Biochemist: The target is the UPF0102 protein DCE41_20520 from Cytophagales, or possibly one domain of it: MGDQQKTGNQGEVLAQTFLERKGYTLEAKNYRYGKGEIDLVMRAADGWLVFVEVKARKNDFYGNPEQFVSRNQIRQIQKAAEGYLENNGWTPKIRFDIVAILLTNPPQLEHLEDAF

The starting binder is a nanobody, numbered sequentially along its chain: QVQLVETGGGLVQAGGSLRLSCAASGRTSDIQVMAWFRQAPGTEREFVALISLLGVTIYADSVKGRFVISRDNDKNMAYLQMNSLKSEDTAIYYCGAATSSTSLRIRSASSIDYWGQGTQVTVSS

Where do they meet?

Structural biologist: Mainly through the nanobody's CDR2 and CDR3. CDR2 lies against target strand residues A100, L102, E110 and L112, while CDR3 reaches the target's tail, from E113 to F116. All the structures and outcomes here are computed, and none comes from an assay.

Biochemist: What do L53V and L54T, together in CDR2, do to complex formation?

Structural biologist: It is predicted to be strongly disfavoured, and no reliable pose emerges. Both leucines make backbone hydrogen bonds to target E110, and L54 nestles against target A100 and L102. Shorter, branched side chains may fit poorly, but I can't separate the two mutations.

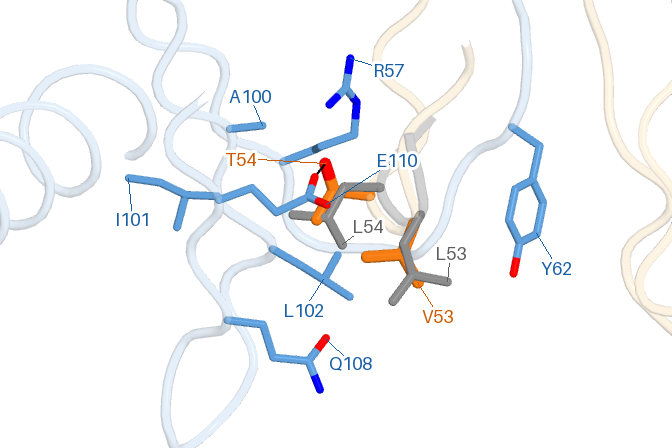
L53V and L54T near target A100, L102 and E110, with old side chains gray, new ones orange and target residues blue. The close-ups each come from a single predicted structure, whose polar contacts are dashed; the text follows the consensus of the predictions, so the two can differ.

Biochemist: Which way does binding move with L54Y plus S103R in CDR3?

Structural biologist: Sharply downward in the prediction, with no dependable pose. Tyrosine brings a ring and a hydroxyl to the leucine's largely nonpolar patch, while arginine replaces a serine that only grazes target K22 and E113. Either could be responsible.

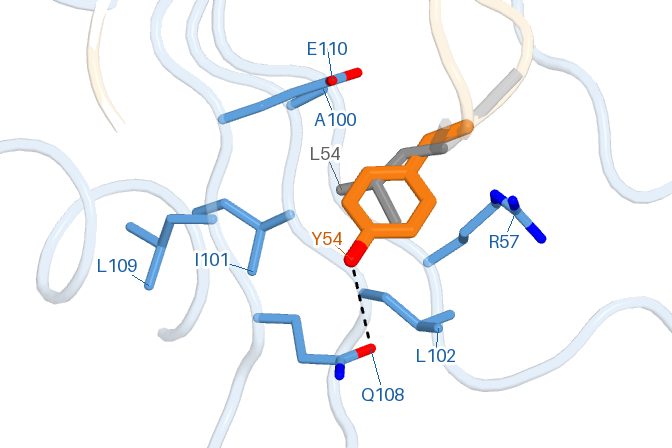
L54Y beside target A100, L102, Q108 and E110.

Biochemist: Would you expect L53M alone to destabilise the complex?

Structural biologist: No, predicted stability stays about the same. Methionine keeps the hydrogen bond to target E110, which comes from the backbone, although framework K64 loses touch with target R71. We keep the starting design.

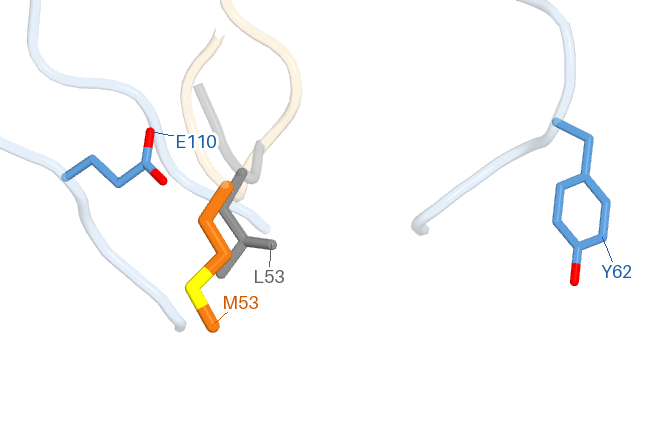
L53M with target Y62 and E110.

Biochemist: Could G55Q, in CDR2, boost binding?

Structural biologist: No, binding is expected to stay level. Glycine skims target Y62 and F68, whereas glutamine rests against Y62. Nanobody S103 gains a hydrogen bond to target K22, but nanobody N73 loses one to Y62, so the changes may cancel.

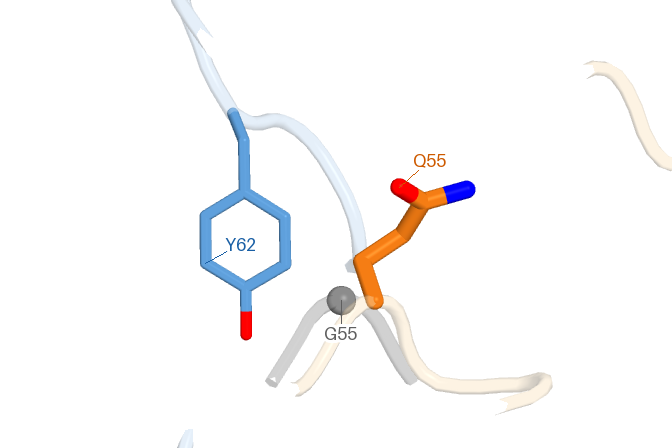
G55Q next to target Y62.

Biochemist: How does the neighbouring V56I affect complex formation?

Structural biologist: It is predicted to be favoured, making this the best design so far. Valine contacts target L112, and isoleucine also reaches target F61, F68 and A100. Nanobody S52 and L54 gain backbone hydrogen bonds to target Y62 and F61, respectively. The extra carbon seems to fill a hydrophobic pocket and help seat CDR2 against that loop.

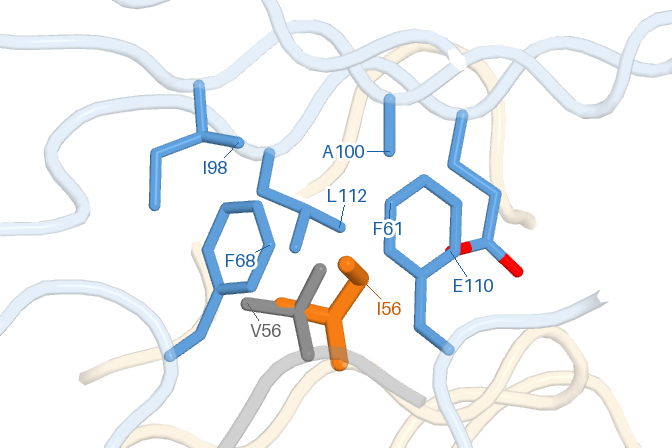
V56I among target F61, F68, A100 and L112.

Biochemist: With I56 carried forward, where does S52W in CDR2 take binding?

Structural biologist: Far downward, by prediction. Serine hydrogen-bonds to target E110 and, through backbone, to target Y62. Tryptophan yields no trustworthy pose, probably because it is too bulky for that space.

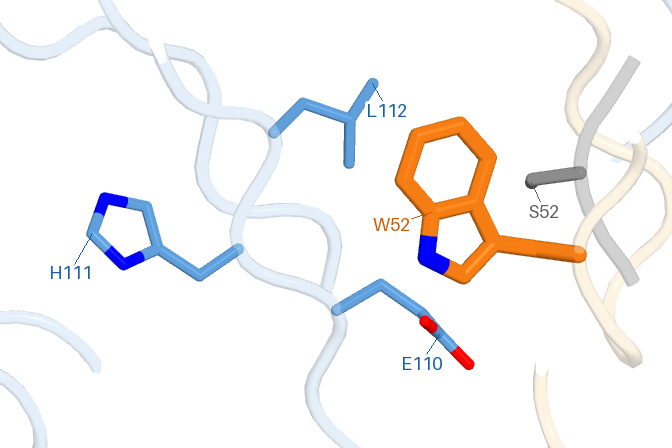
S52W beside target E110, H111 and L112.

Biochemist: Would S101D, in CDR3, destabilise the complex?

Structural biologist: Yes, the complex is predicted to be less stable. Serine sits against target E110 and pairs its backbone with target H111. Aspartate holds no lasting contact, perhaps because E110 repels it, and CDR2 loses contacts with target Y62.

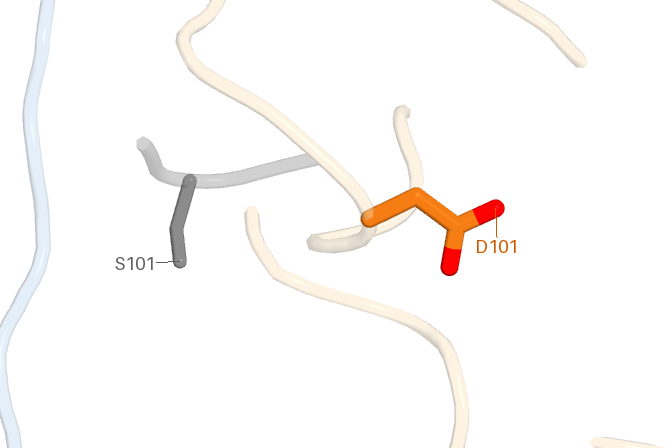
S101D, with the old binder laid onto the new pose and no target residue close enough to draw.

Biochemist: Could G55Y strengthen binding?

Structural biologist: No, it is expected to weaken it. Glycine lies lightly against target F61 and Y62. With tyrosine the pose shifts, the new residue only brushes target R57 and Q67, and nanobody residues 51 to 53 lose their contacts with Y62. Glutamine was tolerated earlier, so the rigid ring may be the difficulty.

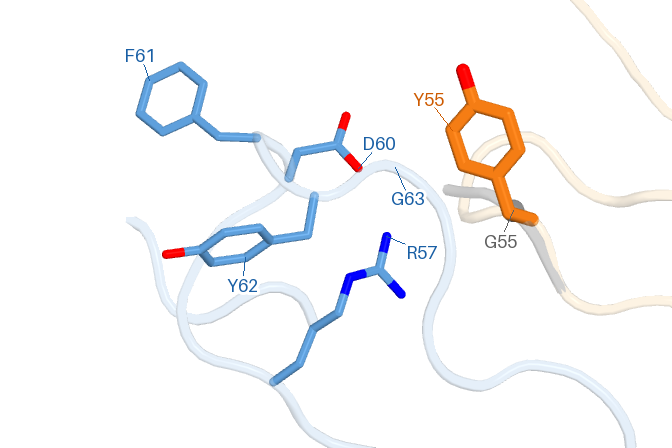
G55Y near target R57, F61 and Y62.

Biochemist: What is the effect of S101Y on complex formation?

Structural biologist: It is predicted to be disfavoured. Tyrosine still touches target E110 but gives up the backbone pairing with target H111, and nanobody T102 loses its hydrogen bond to target K22. Aspartate loses that pairing too, suggesting a small, neutral residue lets the backbones meet.

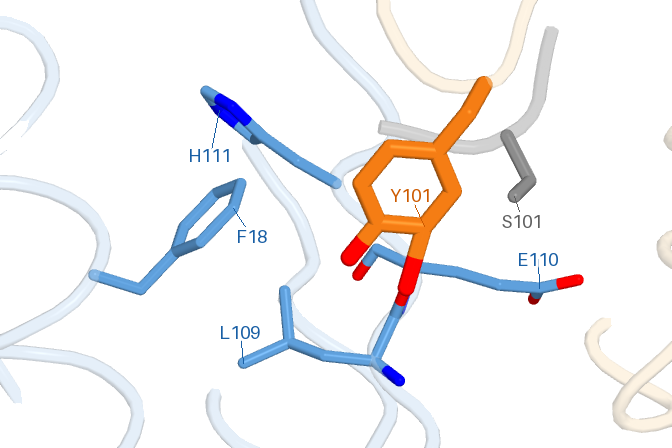
S101Y with target F18, E110 and H111.

Biochemist: In what direction does S52A move binding?

Structural biologist: Downward, according to the model. Alanine touches target L112 but has no hydroxyl to offer target E110, and nanobody S101 also loses its hold on target E110 and H111. Taken with tryptophan, this suggests the position needs both small size and hydrogen bonding.

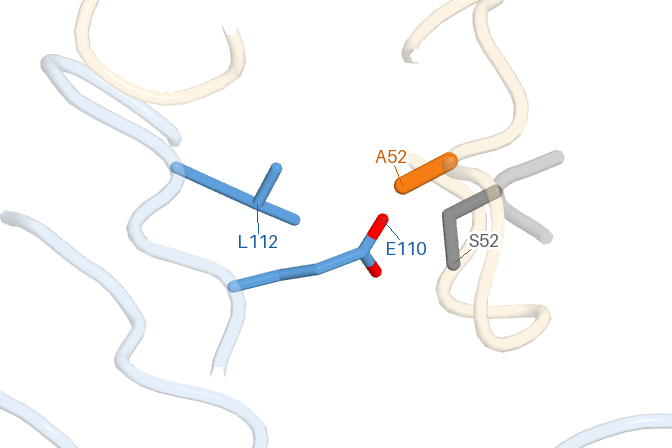
S52A beside target E110 and L112.

Biochemist: Would L54K with G55T destabilise the complex?

Structural biologist: Yes, severely in the prediction, and no credible pose remains. Leucine lies against target F61, L102, Q108 and E110. Lysine would put a charge among partly nonpolar neighbours, and threonine could constrain the turn at glycine. Their effects can't be told apart.

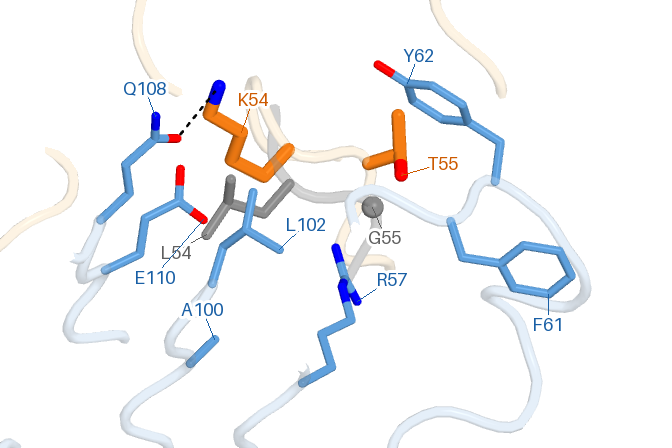
L54K and G55T near target F61, Y62, L102 and E110.

Biochemist: Could T102E and L104G, both in CDR3, boost binding?

Structural biologist: Yes, binding is predicted to improve, and this becomes the best design so far. The local contacts don't explain it: T102's backbone hydrogen bond to target K22 and L104's to target E113 give way to glancing contacts. Over in CDR2, however, G55 and T57 gain backbone hydrogen bonds to target Q67. Glutamate may suit the nearby lysine, and glycine may let the loop relax, but neither can be credited alone.

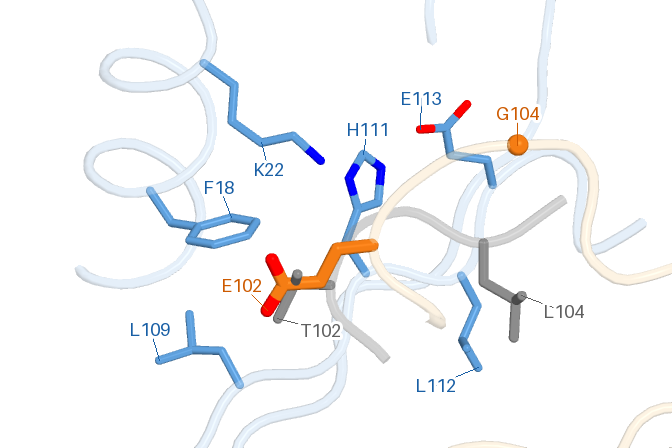
T102E and L104G near target F18, K22, H111 and E113.

Biochemist: Keeping that pair, how does I58T in CDR2 affect complex formation?

Structural biologist: It is predicted to be heavily disfavoured, with no reliable pose. Isoleucine covers target A115. Threonine is shorter and polar, so it probably can't maintain that hydrophobic contact.

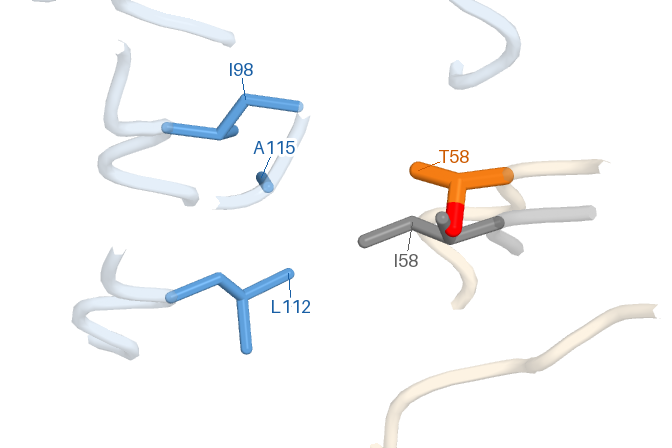
I58T with target I98, L112 and A115.

Biochemist: Which way does T57A, next door, move binding?

Structural biologist: Upward in the prediction, so it joins the best design so far. Alanine keeps threonine's packing and backbone pairing with target Q67 and adds contact with target F68. Nanobody Y59 also meets F68, and L54 settles against target F61. The smaller side chain seems to allow a closer approach.

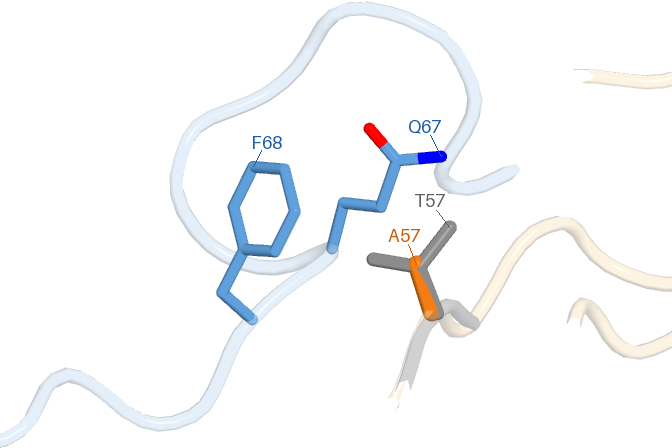
T57A against target Q67 and F68.

Biochemist: Would you expect I56Y to destabilise that complex?

Structural biologist: Yes, the predicted loss is large. Isoleucine sits among target F61, A100 and L112. Tyrosine keeps A100 but reaches toward target K55 and R57, hydrogen-bonding to both, while CDR2 loses contacts with target Y62. The pocket apparently welcomes a little more than valine, but not this polar-tipped ring.

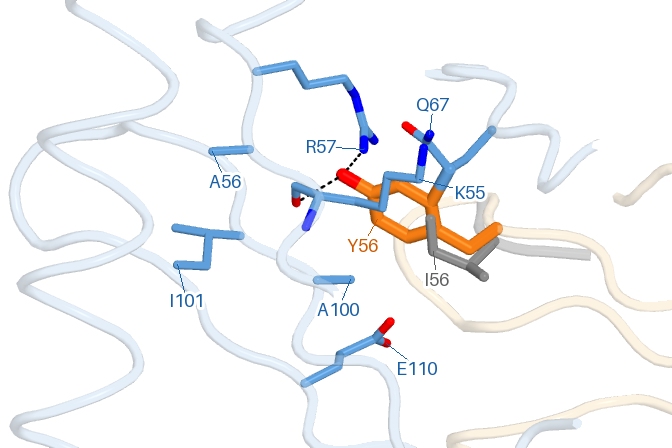
I56Y near target K55, R57 and A100.

Biochemist: Could I58A boost binding?

Structural biologist: No, it is expected to reduce binding greatly, leaving no convincing pose. Alanine is nonpolar, yet fares as poorly as threonine, so isoleucine's reach toward target A115 probably matters.

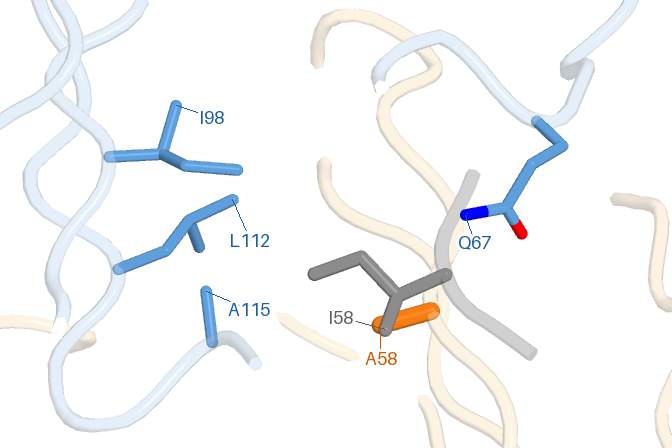
I58A with target I98, L112 and A115.

Biochemist: What does G55P do to complex formation?

Structural biologist: It is predicted to be strongly disfavoured. Glycine's backbone now hydrogen-bonds to target Q67. Proline loses that bond and only grazes target R57 and E66, and the CDR2 contacts with target Y62 fall away. Its ring restricts the backbone and removes the amide hydrogen, which probably distorts the turn.

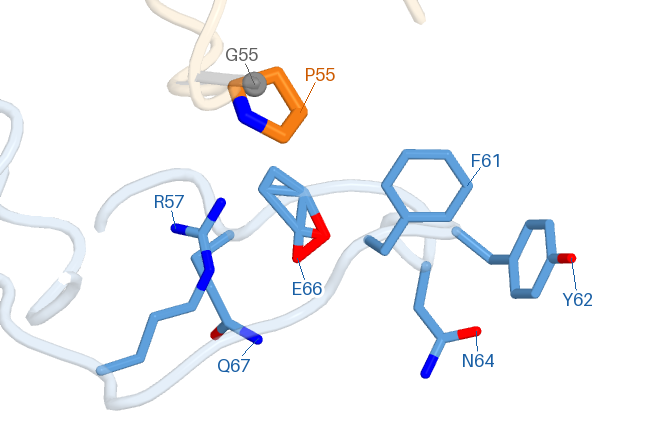
G55P near target R57, Y62, E66 and Q67.

Biochemist: Where does binding go with L54F and Y59E, both in CDR2?

Structural biologist: Predicted binding stays put, so neither is kept. Phenylalanine preserves leucine's contacts and adds target A100, Q108 and L109. Glutamate touches target F68, as tyrosine does, and nanobody D61 gains a salt bridge to target R71. The added contacts bring no net benefit, though one mutation could be masking the other.

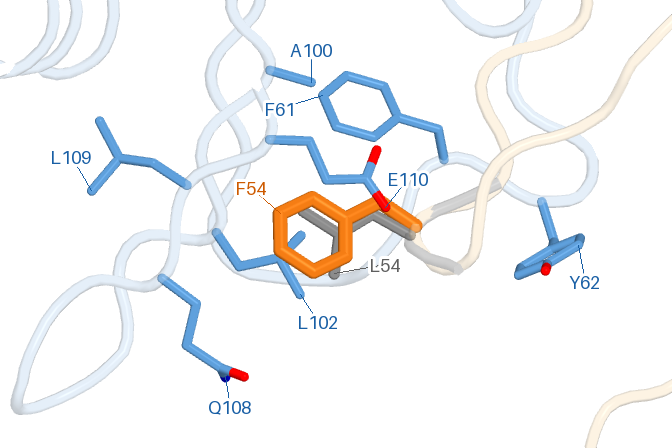
L54F among target F61, A100, L102 and E110.

Biochemist: So which design is best overall?

Structural biologist: The one carrying V56I, T57A, T102E and L104G, which has a confidently modelled interface and is predicted to bind far better than the start: QVQLVETGGGLVQAGGSLRLSCAASGRTSDIQVMAWFRQAPGTEREFVALISLLGIAIYADSVKGRFVISRDNDKNMAYLQMNSLKSEDTAIYYCGAATSSESGRIRSASSIDYWGQGTQVTVSS

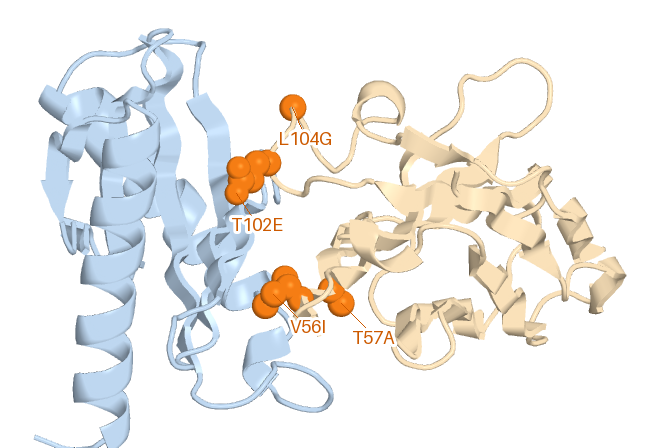
The final complex, with the target pale blue, the nanobody pale orange and side chains that differ from the start as orange spheres.

Biochemist: What does this target want from a binder?

Structural biologist: The predictions favour a closely fitted, largely hydrophobic CDR2. Nanobody I56 fills the pocket formed by target F61, A100 and L112, I58 covers target A115, and L54 lies against target F61 and L102. Small residues complete the fit: S52 offers its hydroxyl to target E110, while G55 and A57 make backbone hydrogen bonds to target Q67.

In CDR3 they favour a small, neutral S101 beside target H111, and E102 together with G104. In the final model E102 forms a salt bridge with target K22, while nanobody R105 and R107 pair with target D114.

They argue against tryptophan or alanine at nanobody position 52, tyrosine or proline at 55, tyrosine at 56, a shorter side chain at 58, and aspartate or tyrosine at 101. Polar replacements at 54 also look risky, though they appear only alongside other mutations. Extra contacts seem to be worth little if they cost CDR2 its hold on target Y62.